# Designing a minibinder for a DUF4430 domain-containing protein from Faecalicoccus

Target sequence: MKKLLMLCLSLCLIGCSATQKPESSSSDAVTLHITVINEVEGETLFDDDLTIEKGVSTLSDFLEEADSLEVVMEEGEYGKTILSICGVATEDWNKGPWWLFESDTNQACVEAGMCPAASELTIEDGDSFTFTYTDTF

Starting binder: NLKDKVQKELKYILSAQLPPPVQIKRIEKILKDVDDDDDDDDDELKDMIKILKNYYKYIKRKLEKNQ

This is the structural model for those sequences.
Amino acid sequence: MKKLLMLCLSLCLIGCSATQKPESSSSDAVTLHITVINEVEGETLFDDDLTIEKGVSTLSDFLEEADSLEVVMEEGEYGKTILSICGVATEDWNKGPWWLFESDTNQACVEAGMCPAASELTIEDGDSFTFTYTDTF
Amino acid sequence: NLKDKVQKELKYILSAQLPPPVQIKRIEKILKDVDDDDDDDDDELKDMIKILKNYYKYIKRKLEKNQ
């Protein structure tokens, strides 16, 4: 009886060792609320949540993965500059209009009072960003 | 020449999104250089200076909001 119980308990524990090992890997996805405004034409081009499953950490990496926004960026000495969103581009940098962006939720943007460059900007799940195509400030 | 300097600075300022105090310092420097040169009749330069002055006011408003 003692020998059988110990053997059965060992076998049950090994069988019950197929007990679920919880996986906690769902934290890699990043969801941002993205608003895209063409202020020159008075149009909202996009206003929705976007989720990137690849574990991106900067705004520029997020934008590169967000195909639906059709973002074009120019690599420069100071990082990446947004040239186009949703097919709307800055045609003449001396005259604009230009793509500016801001966030009322992102820590770096809030602390600085202005967002840093997209390639320098660490994002968090649940952040909101507004991109505005404007020639007026 | 001054026009090329202003053009490069305008592009950098609008592209780099530097922190407001740094932006203010850079804009003030270039506007001082422009102020020392009264004789410029270049309309493109005048337009770029106007953009810089408007952006300067915008950045100052951002800094005030952050206070």

All structures and outcomes here are computed predictions, and none has been tested by experiment.

## Mutant 1

The binder's Tyr58, in helix 3, rests against the target's Phe137. What does Tyr58→Glu do?

It scores below the starting binder, which remains the working design. No reliable pose emerges, but a charged carboxylate is probably a poor substitute for an aromatic ring beside phenylalanine.

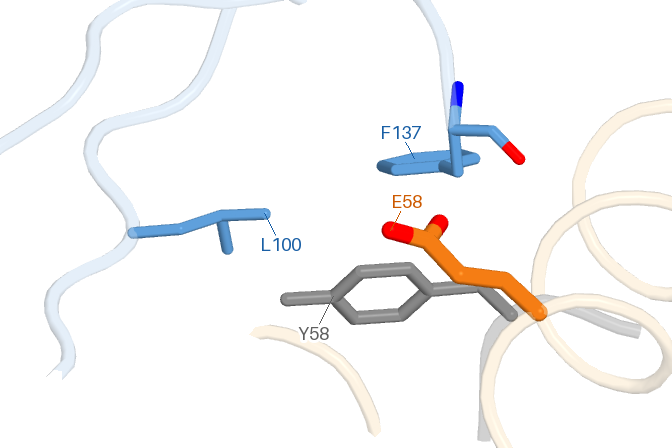
Tyr58→Glu, overlaid on the earlier pose near target Leu100 and Phe137, with the old side chain gray, the new one orange and target residues blue. The close-ups each come from a single predicted structure, whose polar contacts are dashed; the discussion ignores those that don't recur across predictions.

## Mutant 2

In the binder's helix 1, Lys11 lies against target Trp93. How does Lys11→His fare?

The modelled interaction gets stronger, and the change is kept. His11 touches the same tryptophan, and its compact ring may sit there more snugly than a flexible, charged chain.

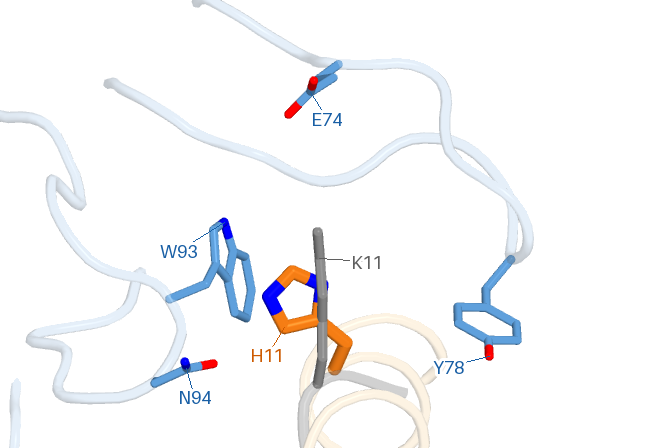
Lys11→His near target Glu74, Tyr78, Trp93 and Asn94.

## Mutant 3

Further along helix 1, Ser15 touches and hydrogen-bonds to target Thr81, while Ala16 makes a backbone hydrogen bond with target Ala117. What follows from Ser15→Gly + Ala16→Tyr?

The pair scores above the working design and replaces it. Gly15 bonds to Thr81 through its backbone, and Tyr16 spreads across target Gly76 and Tyr78 through Thr81. Binder Gln17 takes over the Ala117 bond. The broad ring contact may help, as may the space glycine leaves, but their effects cannot be separated.

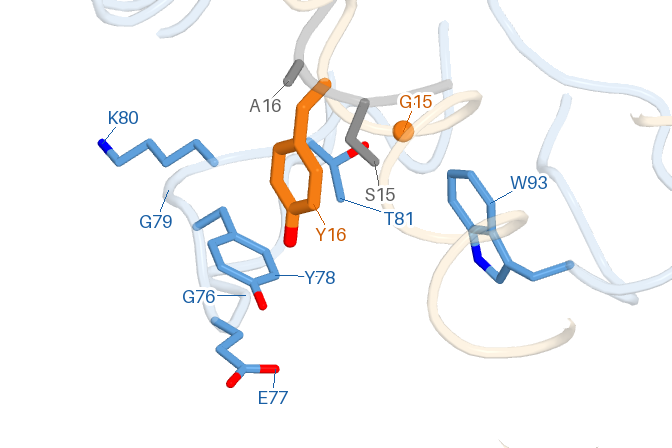
Ser15→Gly + Ala16→Tyr beside target Gly76 through Thr81 and Trp93.

## Mutant 4

Binder Gly15 now offers only its backbone to target Thr81. What happens with Gly15→Leu?

The modelled interaction becomes much weaker, so glycine stays. Leu15 reaches target Thr81 and Trp93, but the backbone bond disappears and binder Leu14 loses target Phe137. A bulky side chain here probably wedges the helix away from its best position.

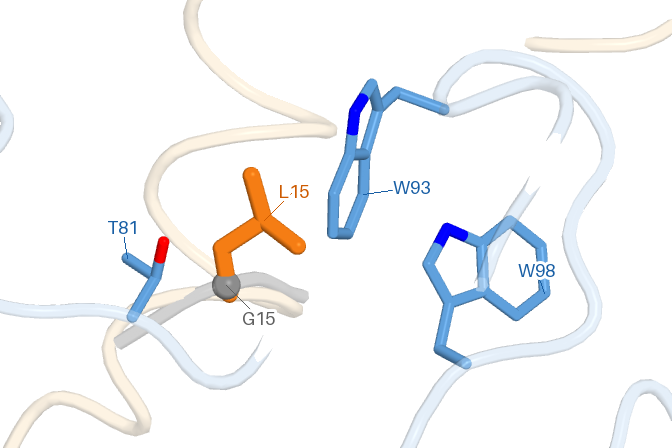
Gly15→Leu near target Thr81, Trp93 and Trp98.

## Mutant 5

Tyr12, also in the binder's helix 1, leans on target Tyr78. Where does Tyr12→Ile rank?

It scores above the working design and is carried forward. Ile12 keeps the Tyr78 contact and binder Leu18 joins it, although Gly15 loses its bond to target Thr81. Nonpolar contact seems sufficient here, with no need for a second ring.

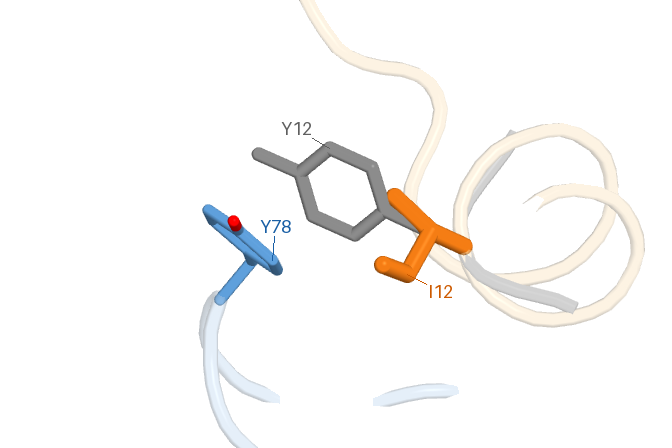
Tyr12→Ile beside target Tyr78.

## Mutant 6

Binder Pro20, in helix 2, touches target Met114. In helix 3, Ile51 sits on target Trp98 and Leu63 grazes target Ala112. What comes of Pro20→Gln + Ile51→Leu + Leu63→Phe?

This mutant scores far below the working design and is dropped. Gln20 still meets Met114, Leu51 touches both Trp98 and Phe137, and Phe63 finds no lasting partner. Helix 3 loses its hydrogen bonds to target Asn94 and Phe137, suggesting that it has shifted, though no single change can be blamed.

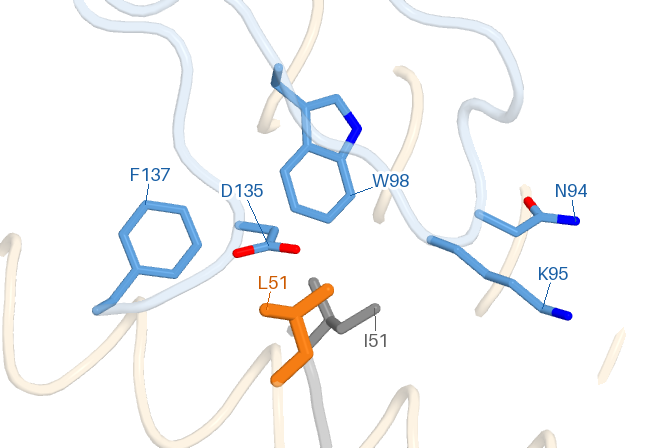
Ile51→Leu near target Asn94, Lys95, Trp98, Asp135 and Phe137.

## Mutant 7

In helix 1, Leu10 touches target Asn94, Leu14 meets target Trp98 and Phe137, and Tyr16 covers the target stretch from Gly76 to Thr81. How does the binder respond to Leu10→Ile + Leu14→Met + Tyr16→Asp?

The modelled interaction weakens sharply, and the working design stands. There is no dependable pose to inspect. Trading the broad tyrosine for a short, charged aspartate is a plausible cause, but it is not tested alone.

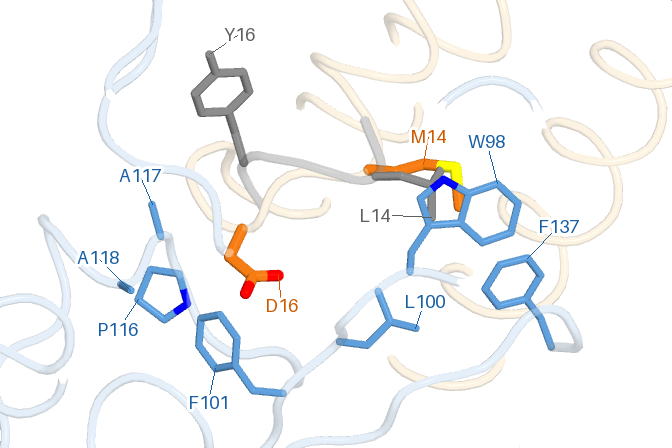
Leu14→Met + Tyr16→Asp, overlaid on the earlier pose near target Trp98, Leu100, Phe101, Pro116, Ala117 and Phe137.

## Mutant 8

Along the binder's helix 3, Glu44 hydrogen-bonds to target Asn94 and Arg61 to the backbone of target Phe137. Lys62 forms a salt bridge with target Glu102 and touches target Met114. What is the effect of Glu44→Ala + Arg61→Tyr + Lys62→His?

The trio scores far below the working design and is discarded. Ala44 and Tyr61 make no stable contact, and His62 keeps only Met114. Losing these polar links together probably outweighs the small gains elsewhere.

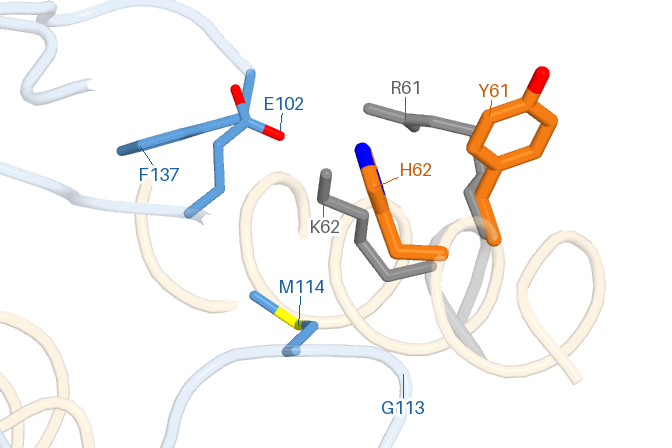
Arg61→Tyr + Lys62→His near target Glu102, Gly113, Met114 and Phe137.

## Mutant 9

Binder Gln7, in helix 1, touches target Asn94, and Leu14 lies on target Trp98 and Phe137. Ile49, in helix 3, has no regular partner. How does Gln7→Ser + Leu14→Met + Ile49→Val compare?

The modelled interaction strengthens, and all three changes are kept. Ser7 hydrogen-bonds to Asn94, Met14 retains both aromatic partners, and Val49 stays off the interface. Binder Tyr58 also reaches target Met114. The source of the gain is unclear, but methionine at 14 now looks an unlikely explanation for mutant 7.

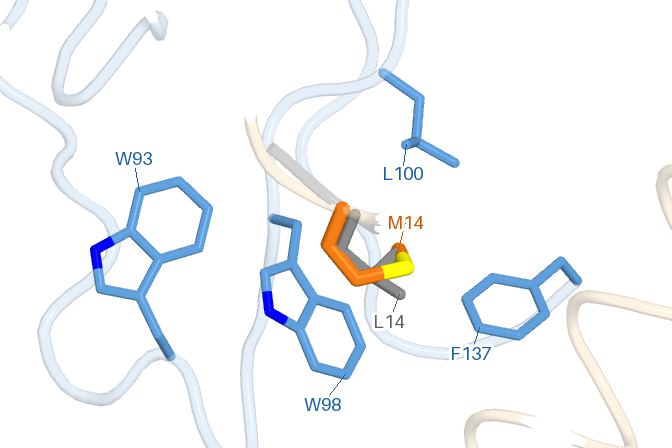
Leu14→Met near target Trp93, Trp98, Leu100 and Phe137.

## Mutant 10

Leu18, in the binder's first loop, touches target Tyr78, while Asp40, in a later loop, has no steady contact. Asn54, in helix 3, meets target Phe137. What does Leu18→Pro + Asp40→Glu + Asn54→Arg bring?

It scores above the working design and takes its place. Arg54 keeps Phe137 and is long enough to hydrogen-bond to the backbone of target Asp135. Neither Pro18 nor Glu40 holds the target, but binder Tyr16 trades some contacts for target Ala117, and Gln17 bonds to the backbone of target Trp99. Both arginine's reach and a loop reshaped by proline could contribute.

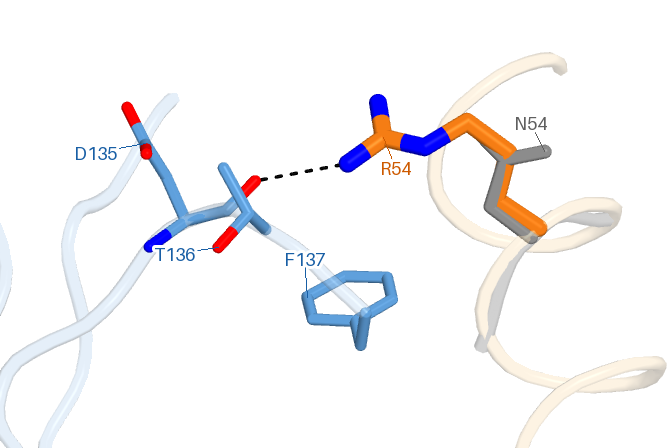
Asn54→Arg beside target Asp135, Thr136 and Phe137.

## Mutant 11

Binder Ser7 and Glu44 both hydrogen-bond to target Asn94, and Ile12 touches target Tyr78. What happens with Ser7→Met + Ile12→Phe + Glu44→Thr?

The score is about level, so the working design stays. Met7 rests on Asn94, Phe12 keeps Tyr78, and Thr44 loses touch with the target. Those two hydrogen bonds appear dispensable, unless new packing, such as binder Ile51 on target Lys95, offsets their loss.

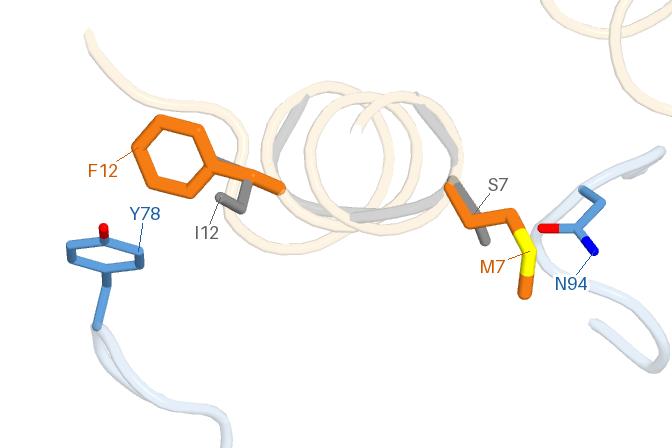
Ser7→Met + Ile12→Phe near target Tyr78 and Asn94.

## Mutant 12

The binder's Leu10 presses against target Asn94. How does Leu10→Gln turn out?

The modelled interaction gets weaker, and leucine is retained. Gln10 keeps that contact and hydrogen-bonds to the backbones of target Trp93 and Asn94, while binder Glu44 loses its Asn94 bond. The new bonds may not repay the cost of taking a polar amide out of water.

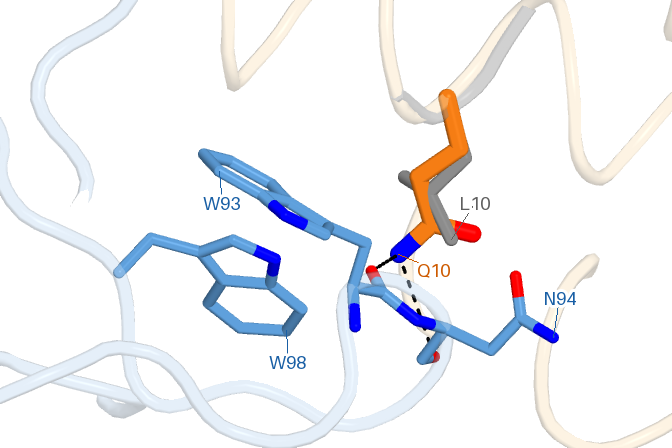
Leu10→Gln near target Trp93, Asn94 and Trp98.

## Mutant 13

Binder Met14 contacts target Trp98 and Phe137. What does the reversal Met14→Leu do?

The modelled interaction is essentially unchanged, and methionine stays. Leu14 meets the same rings, and added contacts elsewhere, including binder Arg26 with target Tyr78, bring no clear benefit. Either medium-sized hydrophobic side chain seems to fit.

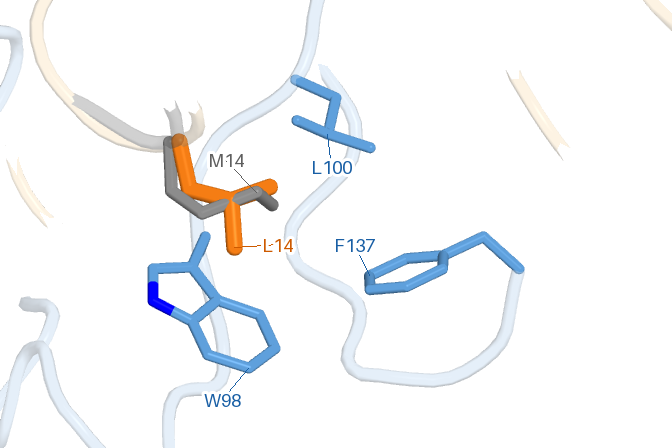
Met14→Leu near target Trp98, Leu100 and Phe137.

## Mutant 14

Binder Gly15 now only brushes target Thr81 and Trp93. In helix 3, Ile59 sits on target Met114 and Arg61 skims target Phe137. Where does Gly15→Leu + Ile59→Tyr + Arg61→Met land?

It scores far below the working design and is set aside, with no trustworthy pose. Leu15 was costly by itself in mutant 4, so crowding there is a likely factor. The other two changes cannot be judged separately.

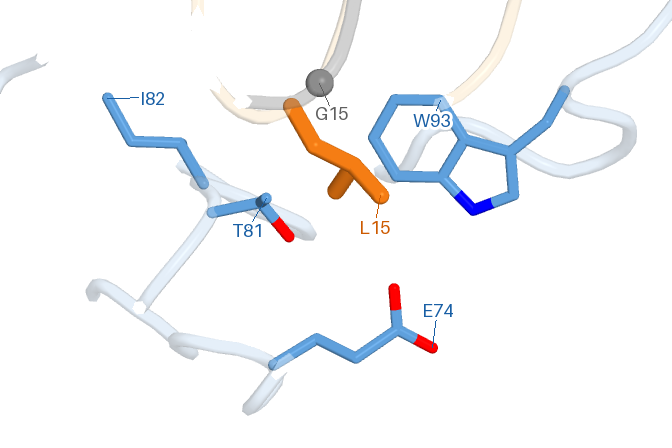
Gly15→Leu, overlaid on the earlier pose near target Glu74, Thr81, Ile82 and Trp93.

## Mutant 15

Binder Leu10 touches target Asn94, and its neighbor His11 touches target Trp93. What results from Leu10→Met + His11→Phe?

The modelled interaction weakens, so neither change is kept. Both contacts persist and Phe11 also reaches target Thr81, but binder Pro20 loses target Ala112. The larger ring or the longer methionine may nudge the binder out of place.

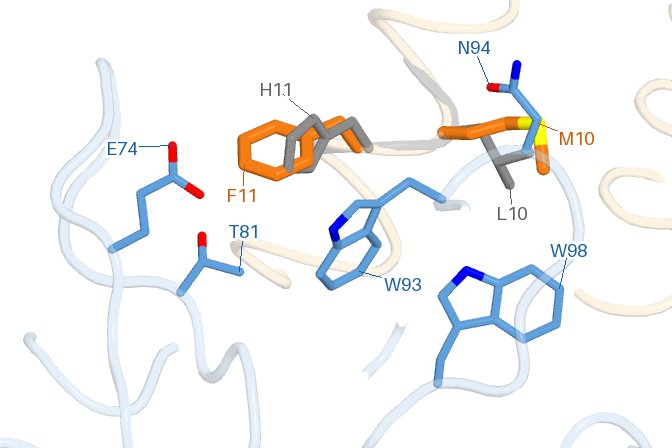
Leu10→Met + His11→Phe near target Glu74, Thr81, Trp93, Asn94 and Trp98.

## Mutant 16

The binder's Ser7 hydrogen-bonds to target Asn94. How does the reversal Ser7→Gln compare?

It scores about the same, and serine stays. Gln7 both bonds to and rests on Asn94, so this position seems tolerant. With neither reversal mattering much alone, mutant 9's gain may come from Val49 or from the combination, which the contacts do not explain.

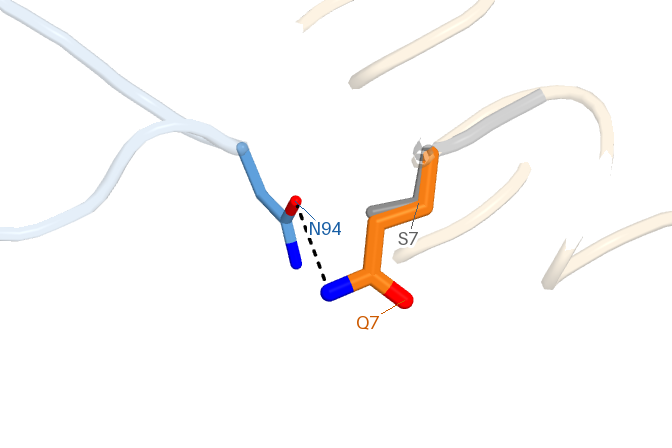
Ser7→Gln beside target Asn94.

## Mutant 17

Binder Met14 lies on target Trp98 and Phe137, loop residue Pro19 grazes target Pro116, and Pro20 touches target Ala112 and Met114. What follows from Met14→Phe + Pro19→Leu + Pro20→Met?

The modelled interaction gets much weaker, and the working design is unchanged. Phe14 adds target Trp93 and Leu100, and Leu19 takes over Ala112 and Met114 as Met20 comes away. Binder Gln17 loses its bond to target Trp99, and Glu44 its bond to target Asn94. Removing both prolines may loosen the turn into helix 2, or the phenylalanine may be too bulky.

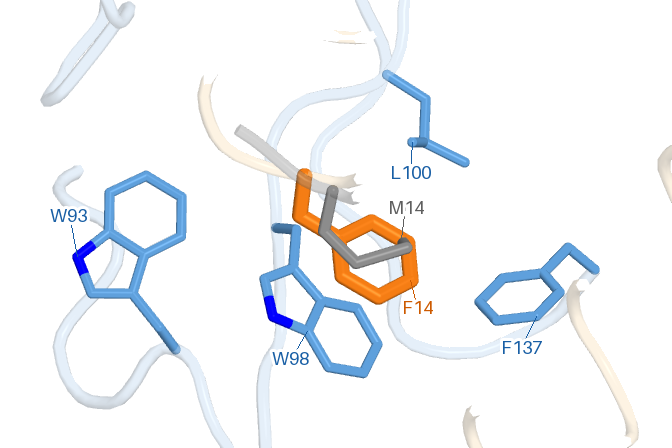
Met14→Phe near target Trp93, Trp98, Leu100 and Phe137.

## The final design

Mutant 10 is the best overall. It scores far above the starting binder, and its interface is predicted with confidence. It carries Gln7→Ser + Lys11→His + Tyr12→Ile + Leu14→Met + Ser15→Gly + Ala16→Tyr + Leu18→Pro + Asp40→Glu + Ile49→Val + Asn54→Arg.

Final binder: NLKDKVSKELHIIMGYQPPPPVQIKRIEKILKDVDDDDDEDDDELKDMVKILKRYYKYIKRKLEKNQ

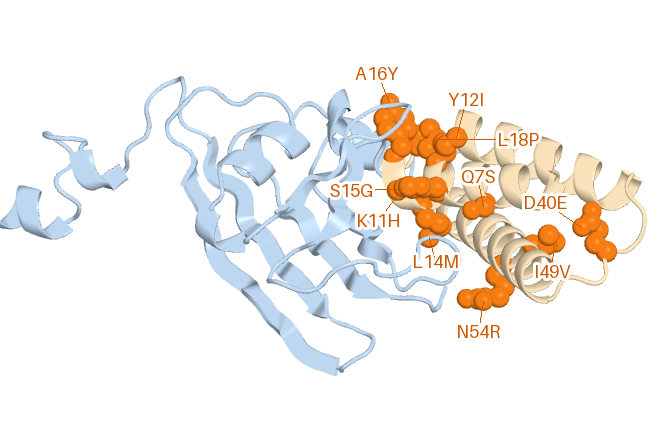
The final complex, with the target pale blue, the binder pale orange and side chains that differ from the start as orange spheres.

## What this target wants

The predictions favor a binder that covers the target's aromatic residues with well-sized side chains. In helix 1, that means leucine at 10 against target Asn94, histidine at 11 against Trp93, isoleucine at 12 against Tyr78, and methionine or leucine at 14 against Trp98 and Phe137. Glycine at 15 leaves room near target Thr81, tyrosine at 16 covers Tyr78, Gly79 and Ala117, and Gln17 bonds to the target's backbone. Position 7 is flexible in what it accepts.

In helix 3, the favored design places Ile51 on target Trp98, and Arg54, Tyr55 and Tyr58 around target Phe137. Binder Pro20, Ile59 and Lys62 meet target Met114, while Arg54 and Lys62 add polar links to the target's Asp135 backbone and Glu102.

The predictions most clearly disfavor leucine at 15, glutamine at 10 and glutamate at 58. Evidence from combined changes also cautions against replacing Tyr16 with aspartate, removing the prolines at 19 and 20, or stripping several polar links from helix 3 at once. Extra contacts alone do not ensure a stronger modelled interaction, particularly when they displace existing ones.